# Side-chain swaps in an antibody Fv directed at a glycosyltransferase

The site on this glycosyltransferase poses a problem of mixed chemistry. Its helices and adjoining loops place charged side chains beside nonpolar ones and exposed backbone, so a binder must cover the surface while compensating the polar groups it takes out of water. All structures and effects described here are computed, and none rests on a binding measurement.

Target sequence: MAKLGIVLATYNEAGNLPVLVETLEELLASADFRVFVVDDNSPDGTSEVAKGLASRYGNISLITRPGKLGLGSALRDGMSAALADGCAYVLTMDADLSHAPQDVPRLLGL

Starting Fv: VH: EVQLQQSGAELVRPGALVKLSCKASGFKHTRGQLHWVKQRPEQGLELIGWILPYNDNIIYDPKFQDKASITADTSSNTAYLQLSSLTSEDTAVYYCARANLLMVAYWGQGTTLTVSS VL: DIKMTQSPSSMSASLGESVTITCKASRDIVNFLSWYQQKPWKSPKTLIYYTSYLADGVPSRFSGSGSGQDYSLTISSLESDDTATYYCLQELEDPYTFGSGTKLELK

Folding the sequences together gives this model.
């Protein structure tokens, strides 16, 4: 499968991000993918959580922005980074677990 | 099932070199760090360092960077800890540890190294 | 390096009591803290990861809490099988560092 970029736009998601990342690593264990966390300088330590996860997994990138700049611009920043990294497909997800990560393999062409 | 199987006990002379192994099985991916941990008799746990086999990134605790060399062979799912210029201070149990999918670490059974003149 | 100050270094307690072990980090570790149990002559076993999540098969009488620099492990309703040394580990910043351990003995 071609390289997949997963863009997570985050604000105050320190609690959800570890579970979501672990779930993606399990579900996509055989895939070539990279997660792009775009954090709008969360006061709850989301960027530091993302840095810790990036140290634990070699396929996580963090983009820290100076503050809330709107969801659309966060997604554009993440998608630009994924394309620059050579991803052939880019999927965007909410970090609050409202999107079902279990659907990602199906959406990528079963 | 997830398993970390470590090589057998070693008895070596001071100044020698030893290479310990840790074979992983049952893990779904290679994106997790593999850690090496030292425990001297009646002492606490010390991290030596870790390797991320996915991209061969290696980090050492500075106090071990001149003592230890960590490598991995992804074809056999085996990590190695090489210790050089052995002294009595290196007499310890050495553990490997790794997470499987979640943030839970799995531990090997430990390898006892005795450095004796 | 982030220094982990674990206390107490040892303690004795009776069956059925509750005990609390603490770890203080020299900097905010953003909940990247795990707890391990090591019984005599055995390898360590993961009890709790990311501050408060129980590892599979760990009884619910073990609990973790904390934030910032201050973290604790509480063991309620102590059983004889809980005789062990307990360690915390921070996993935010390389090199990851263990607390010095707490030896728990049942009276």
């Amino acid at each position: 499968m071609a390289k997949l970029g997963i863009v997570l736009a985050t604000y105050n998601e320190a609690g959800n991000l570890p579970v979501l990342v672990e779930t993606l690593e399990e579900l996509l264990a055989s895939a070539d993918f990279r997660v792009f966390v775009v954090d709008d300088n969360s006061p709850d330590g989301t960027s530091e959580v993302a840095k810790g996860l990036a140290s634990r997994y070699g396929n996580i990138s963090l983009i820290t922005r100076p503050g809330k700049l709107g969801l659309g611009s966060a997604l554009r920043d993440g998608m630009s980074a994924a394309l620059a990294d050579g991803c052939a497909y880019v999927l965007t997800m909410d970090a609050d677990l409202s999107h079902a990560p279990q659907d990602v393999p199906r959406l990528l062409g079963l | 099932e997830v398993q970390l199987q470590q090589s057998g006990a070693e008895l070596v002379r001071p100044g020698a070199l030893v290479k310990l192994s840790c074979k992983a099985s049952g893990f779904k991916h290679t994106r997790g760090q593999l850690h090496w941990v030292k425990q001297r008799p009646e002492q606490g746990l010390e991290l030596i360092g870790w390797i991320l086999p996915y991209n061969d990134n290696i980090i050492y605790d500075p106090k071990f960077q001149d003592k230890a060399s960590i490598t991995a062979d992804t074809s056999s799912n085996t990590a190695y800890l090489q210790l050089s210029s052995l002294t009595s201070e290196d007499t310890a149990v050495y553990y490997c540890a790794r997470a499987n999918l979640l943030m839970v670490a799995y531990w090997g059974q430990g390898t006892t190294l005795t450095v004796s003149s | 390096d982030i220094k982990m100050t674990q206390s107490p270094s040892s303690m004795s307690a009776s069956l059925g009591e509750s005990v609390t072990i603490t770890c203080k980090a020299s900097r905010d570790i953003v909940n990247f803290l795990s707890w391990y149990q090591q019984k005599p002559w055995k390898s360590p076993k993961t009890l709790i990861y990311y501050t408060s999540y129980l590892a599979d098969g760990v009884p619910s009488r073990f609990s973790g809490s904390g934030s910032g620099q201050d973290y604790s492990l509480t063991i309620s309703s102590l059983e004889s099988d809980d005789t062990a040394t307990y360690y915390c580990l921070q996993e935010l910043e390389d090199p990851y560092t263990f607390g010095s351990g707490t030896k728990l003995e049942l009276k």

Residues are numbered sequentially along each chain, not by an antibody convention. In the starting model, the heavy chain meets the target around E22 to F33 and S55 to N59, while the light chain lies against target A14, P18 and the stretch from G45 to R56. Each mutant is made from the running best, initially the starting Fv, and compared with it.

(1) Light L92I alters a CDR-L3 leucine that only grazes target E48 and G52. The swap is predicted to leave binding essentially unchanged and is not kept. Isoleucine makes the same marginal contacts, so the position of the branch probably matters little here.

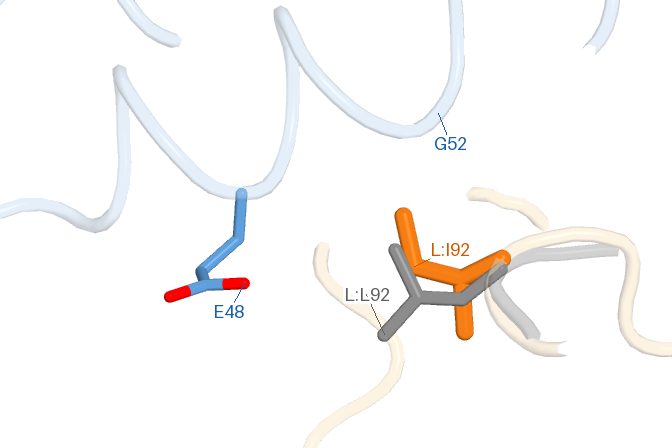
Light L92I near target E48 and G52, with the old side chain gray, the new one orange and target residues blue. The close-ups each come from a single predicted structure, whose polar contacts are dashed; a bond that most other predictions lack is treated as absent in the text.

(2) Heavy H29L replaces a CDR-H1 histidine that rests against target A29. This mutant is predicted to weaken binding. It yields no reliable pose from which to read new contacts, and whether the histidine's shape or its polarity is missed remains open.

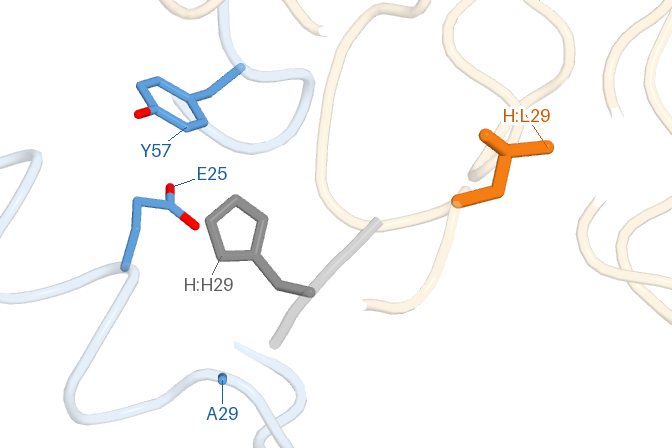
Heavy H29L superposed on the earlier pose, with target E25, A29 and Y57.

(3) Heavy L101V shortens a CDR-H3 side chain that lies against target E26. Predicted binding stays about the same, and leucine is retained. The valine contacts target E22, L53 and Y57 and hydrogen-bonds to E22 through its backbone. However, the heavy L102 backbone loses its own bond to target E22, and heavy R31 loses its bond to the target A31 backbone. The gains and losses plausibly cancel.

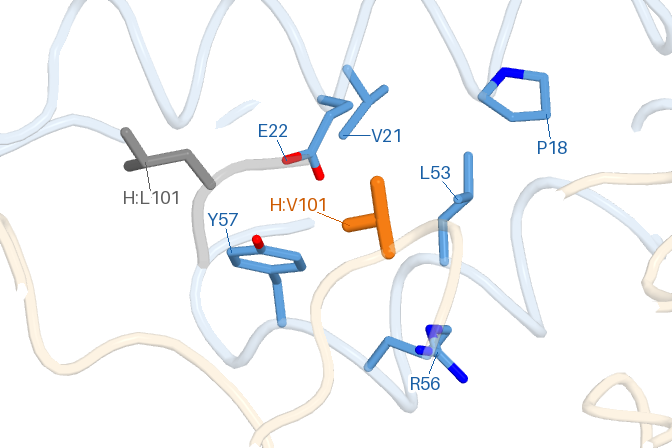
Heavy L101V with target E22, L53, R56 and Y57, the previous binder overlaid on the new pose.

(4) Heavy R31P exchanges a CDR-H1 arginine that forms a salt bridge with target E25, hydrogen-bonds to the backbone of target A29 and A31, and leans on target F33 and N59. The swap is predicted to impair binding severely. No dependable pose emerges. Proline has neither the charge nor the hydrogen-bond donors of arginine, and its ring may also distort the loop.

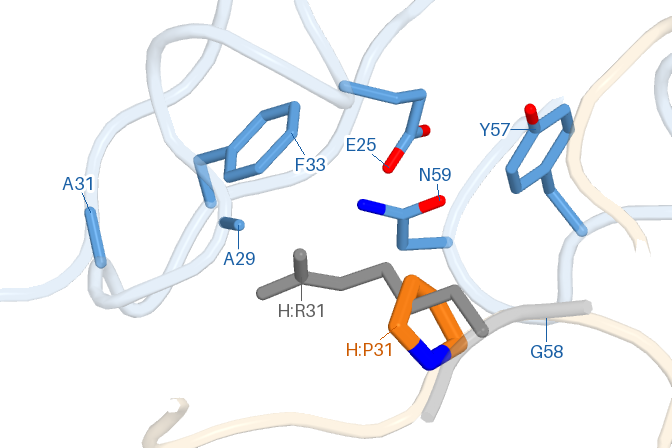
Heavy R31P with target E25, A29, A31, F33 and N59.

(5) Heavy L101G removes the CDR-H3 side chain that contacts target E26. This mutant is predicted to improve binding greatly and becomes the running best. Glycine itself only brushes target E22, R56 and Y57, but heavy L102 now settles against target L53 and R56, and light E91 gains a backbone hydrogen bond to target R56. The bonds from the heavy L102 backbone to target E22 and from light Y96 to target S55 disappear. Since valine brought no benefit, the loop may need glycine's flexibility, or the room left by a missing side chain, to seat the neighbouring leucine.

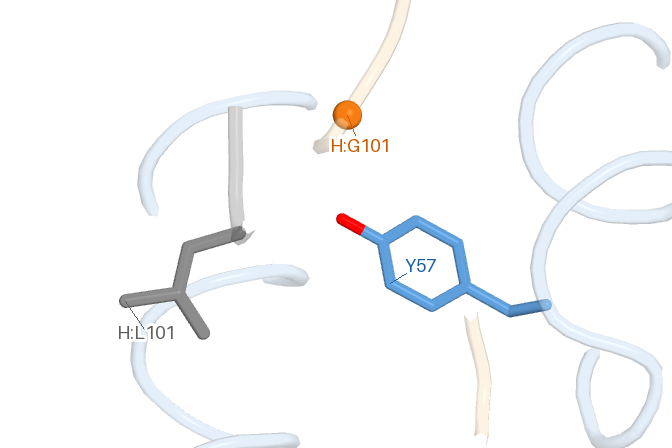
Heavy L101G beside target Y57, the previous binder overlaid on the new pose.

(6) Heavy R31L, made with heavy L101G in place, replaces an arginine that now pairs with target E25 and lies against target F33, Y57 and N59. Leucine is predicted to weaken binding sharply. The mutant cannot be placed on the target with confidence, but the result suggests that a nonpolar chain cannot stand in for arginine's reach and charged tip.

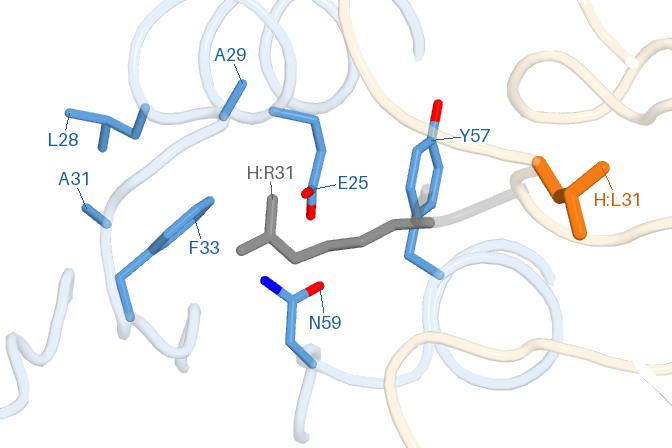
Heavy R31L superposed on the earlier pose, with target E25, F33, Y57 and N59.

(7) Heavy R31S puts a small hydroxyl side chain in place of the same arginine, the partner of target E25. The swap is predicted to impair binding greatly. Serine holds no consistent contact with the target, and heavy H29 comes away from target A29. Polarity alone seems insufficient, probably because serine is uncharged and too short to span the gap.

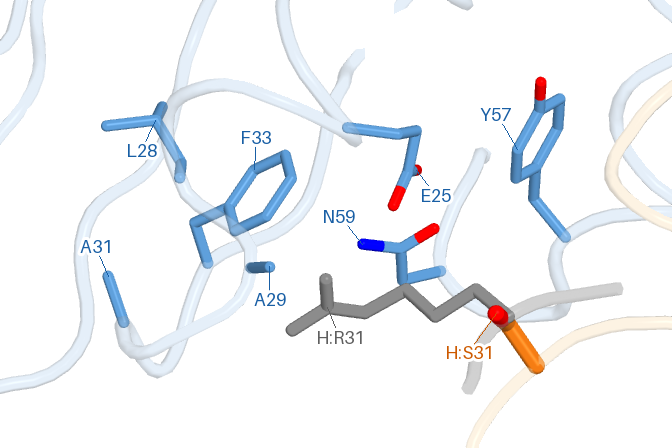
Heavy R31S with target E25, A29, F33 and N59.

(8) Heavy L52S changes a CDR-H2 leucine that skims target R56, Y57 and G58. This is predicted to weaken binding by a wide margin. Serine still skims target Y57 and G58, while light F32 loses contact with target R56 and heavy N100 gains contact with target E22. These modest shifts do not explain so large an effect, though the leucine may help support the surrounding loops.

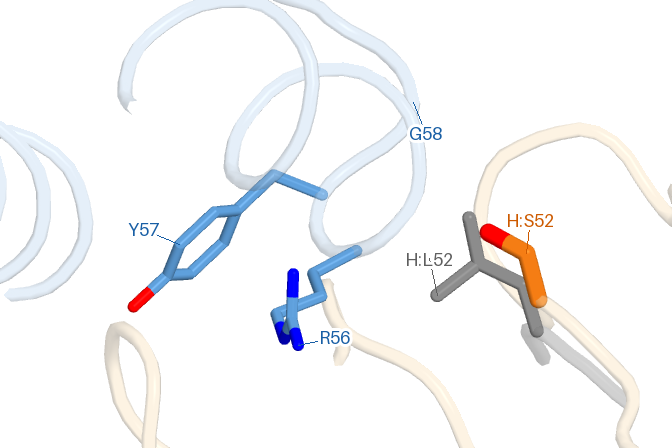
Heavy L52S with target R56, Y57 and G58.

(9) Heavy G32D adds an acidic side chain at a CDR-H1 position in faint contact with target R56. The mutant is predicted to impair binding. Aspartate forms no salt bridge with that arginine and only grazes target Y57. Hydrogen bonds appear elsewhere, to target S55 and R56, but heavy L102 and light F32 no longer pack against R56, and heavy R31 leaves target Y57. The likely costs are disturbed packing and a charge with no partner on the target.

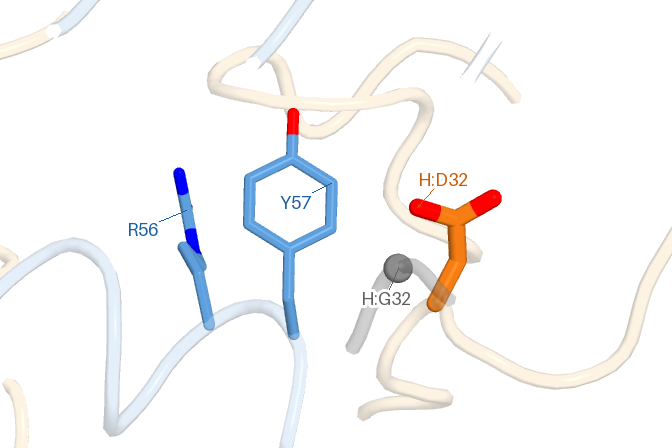
Heavy G32D with target R56 and Y57.

(10) Heavy Y54L replaces a CDR-H2 tyrosine that covers target G58 and N59. The swap is predicted to weaken binding. Leucine touches the same residues, and heavy Q33 and L52 gain contacts nearby, but heavy R31 parts from target Y57 and light F32 from target R56. A flat ring may fit the exposed backbone around glycine better than a branched chain does, although the contacts do not settle this.

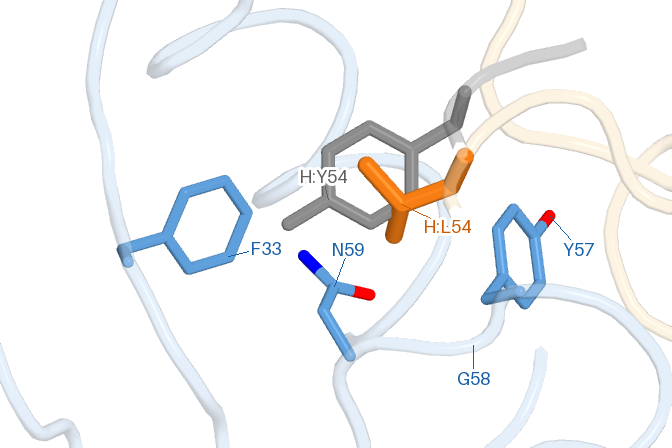
Heavy Y54L with target F33, Y57, G58 and N59.

(11) Heavy L102E introduces a carboxylate where the CDR-H3 leucine sits among target P18, L53 and R56. Glutamate is predicted to impair binding severely. The model gives no trustworthy pose. Despite the nearby arginine, this patch is largely nonpolar, and stripping water from a charge to bury it there is probably costly. Target E22 may also repel it.

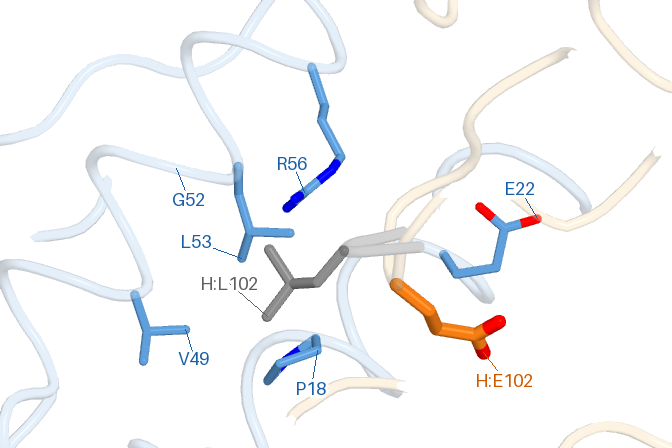
Heavy L102E with target P18, E22, L53 and R56.

(12) Heavy R31T substitutes a short, branched, polar residue for the arginine that engages target E25, F33, Y57 and N59. This mutant is predicted to weaken binding greatly. Threonine finds no stable contact, and new packing between light L92 and target E48 does not compensate. As with serine, the missing length and charge are the likely cause.

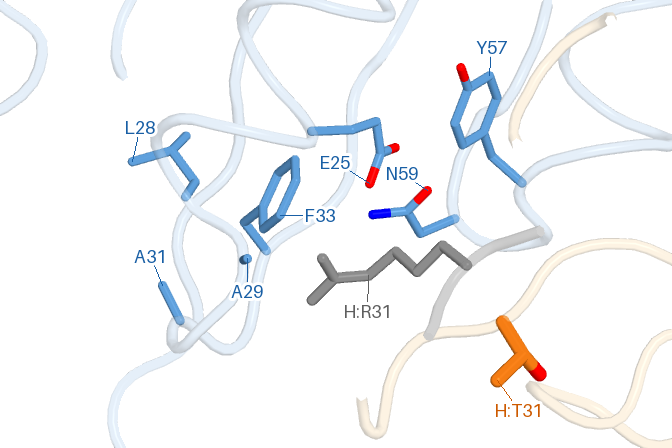
Heavy R31T with target E25, F33, Y57 and N59.

(13) Heavy L102R places a long cationic side chain where leucine contacts target P18, L53 and R56. The swap is predicted to impair binding heavily. Arginine gives up those contacts to lie against target E22 and form a salt bridge with it, while target Y57 trades contact with heavy R31 for heavy L52. With both charges disfavoured, nonpolar packing appears to be worth more at this position than an ion pair.

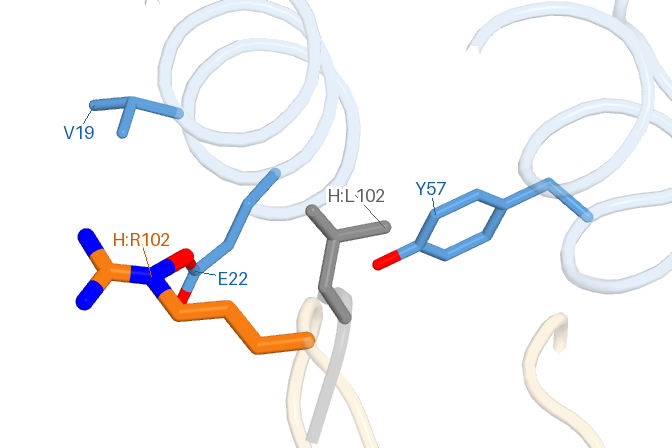
Heavy L102R with target V19, E22 and Y57, the previous binder overlaid on the new pose.

(14) Heavy R31G deletes the side chain that bridges to target E25 and rests on target F33, Y57 and N59. The change is predicted to weaken binding sharply. No well-defined pose results. In contrast to heavy position 101, glycine here presumably removes an anchor and offers no useful rearrangement in return.

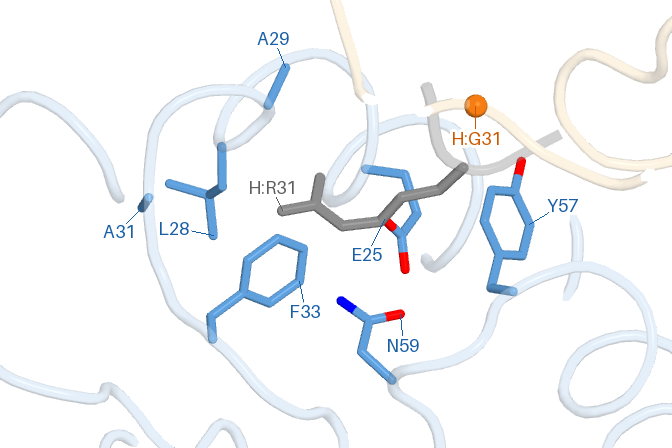
Heavy R31G with target E25, F33, Y57 and N59.

(15) Light Y53R exchanges a CDR-L2 tyrosine that just reaches target G15. Arginine is predicted to strengthen binding, and the swap joins heavy L101G in the running best. The new side chain hydrogen-bonds to the backbone of target G15 and lies along target P18, while heavy Q33 gains a hydrogen bond to target S55. A long, flexible donor can probably reach backbone oxygen that the rigid tyrosine left unused.

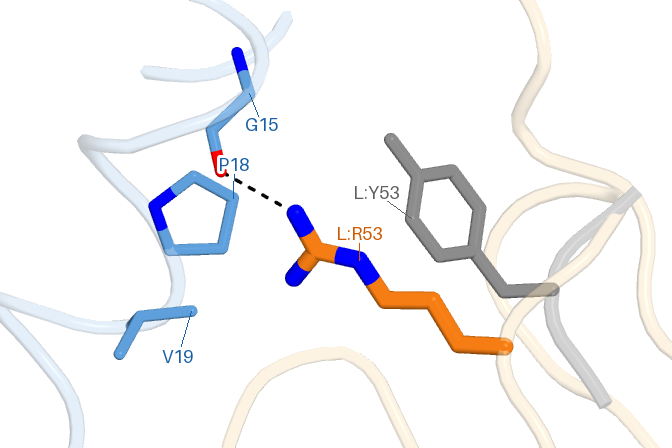
Light Y53R with target G15, P18 and V19.

(16) Heavy R31F puts an aromatic ring in place of the arginine, which in this running best pairs with target E25, hydrogen-bonds to the backbone of target E25 and A29, and contacts target F33, Y57 and N59. The mutant is predicted to impair binding. Phenylalanine makes no lasting contact, and heavy Q33, G101 and L102 lose interactions too, although light Y50 gains contact with target P18. Bulk apparently cannot replace arginine's charge and hydrogen bonds.

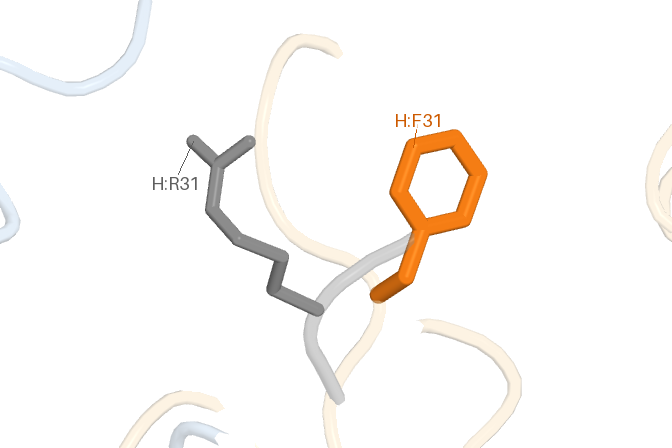
Heavy R31F, with the previous binder overlaid on the new pose.

(17) Light V30Y enlarges a CDR-L1 side chain that now rests on target E48. The swap is predicted to improve binding and is carried into the running best. Tyrosine lies against target G45 and V49. Heavy W50 and L102 gain contact with target S55 and E22, respectively, and the heavy G101 backbone bonds to target R56, while heavy R31, Q33 and L52 give up some interactions. The ring probably covers the shallow surface by the glycine better than valine can, though the wider adjustment may contribute.

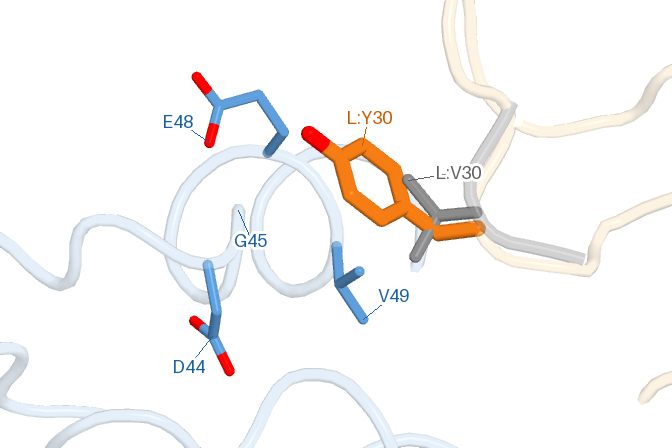
Light V30Y with target D44, G45, E48 and V49, the previous binder overlaid on the new pose.

The best design overall carries heavy L101G and light V30Y/Y53R. Together these swaps are predicted to strengthen binding greatly over the starting Fv, and the interface is modelled with confidence.

Final Fv: VH: EVQLQQSGAELVRPGALVKLSCKASGFKHTRGQLHWVKQRPEQGLELIGWILPYNDNIIYDPKFQDKASITADTSSNTAYLQLSSLTSEDTAVYYCARANGLMVAYWGQGTTLTVSS VL: DIKMTQSPSSMSASLGESVTITCKASRDIYNFLSWYQQKPWKSPKTLIYYTSRLADGVPSRFSGSGSGQDYSLTISSLESDDTATYYCLQELEDPYTFGSGTKLELK

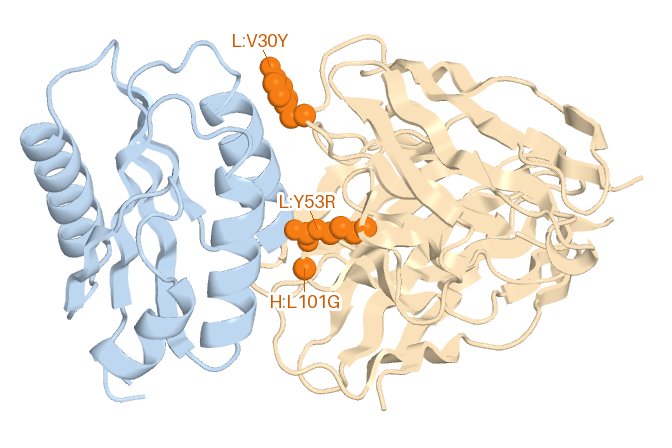
The whole final complex, with the target pale blue, the binder pale orange and the side chains that differ from the start as orange spheres.

The predictions favour a binder anchored by heavy R31 and heavy L102. Heavy position 31 calls for arginine, which in the final model pairs with target E25, bonds to the backbone of target L28 and A29, and lies against target F33 and N59. Every replacement tried there is predicted to weaken binding. Heavy position 102 favours nonpolar leucine near target P18, with glycine before it, and the backbone of both residues bonds to target R56. Light E91 supplies that arginine's counter-charge, although no mutant tests its importance.

Around these anchors, the models prefer tyrosine over the target's glycines, with heavy Y54 on target G58 and N59 and light Y30 on target G45 and V49. They also prefer arginine at light position 53, which first bonds to the target G15 backbone and in the final model forms a salt bridge with target E22.

The predictions argue against a charge of either sign at heavy position 102, aspartate in place of heavy G32, and serine in place of heavy L52. Those last two residues hardly touch the target, so sparse contact is no assurance that a position is free to change.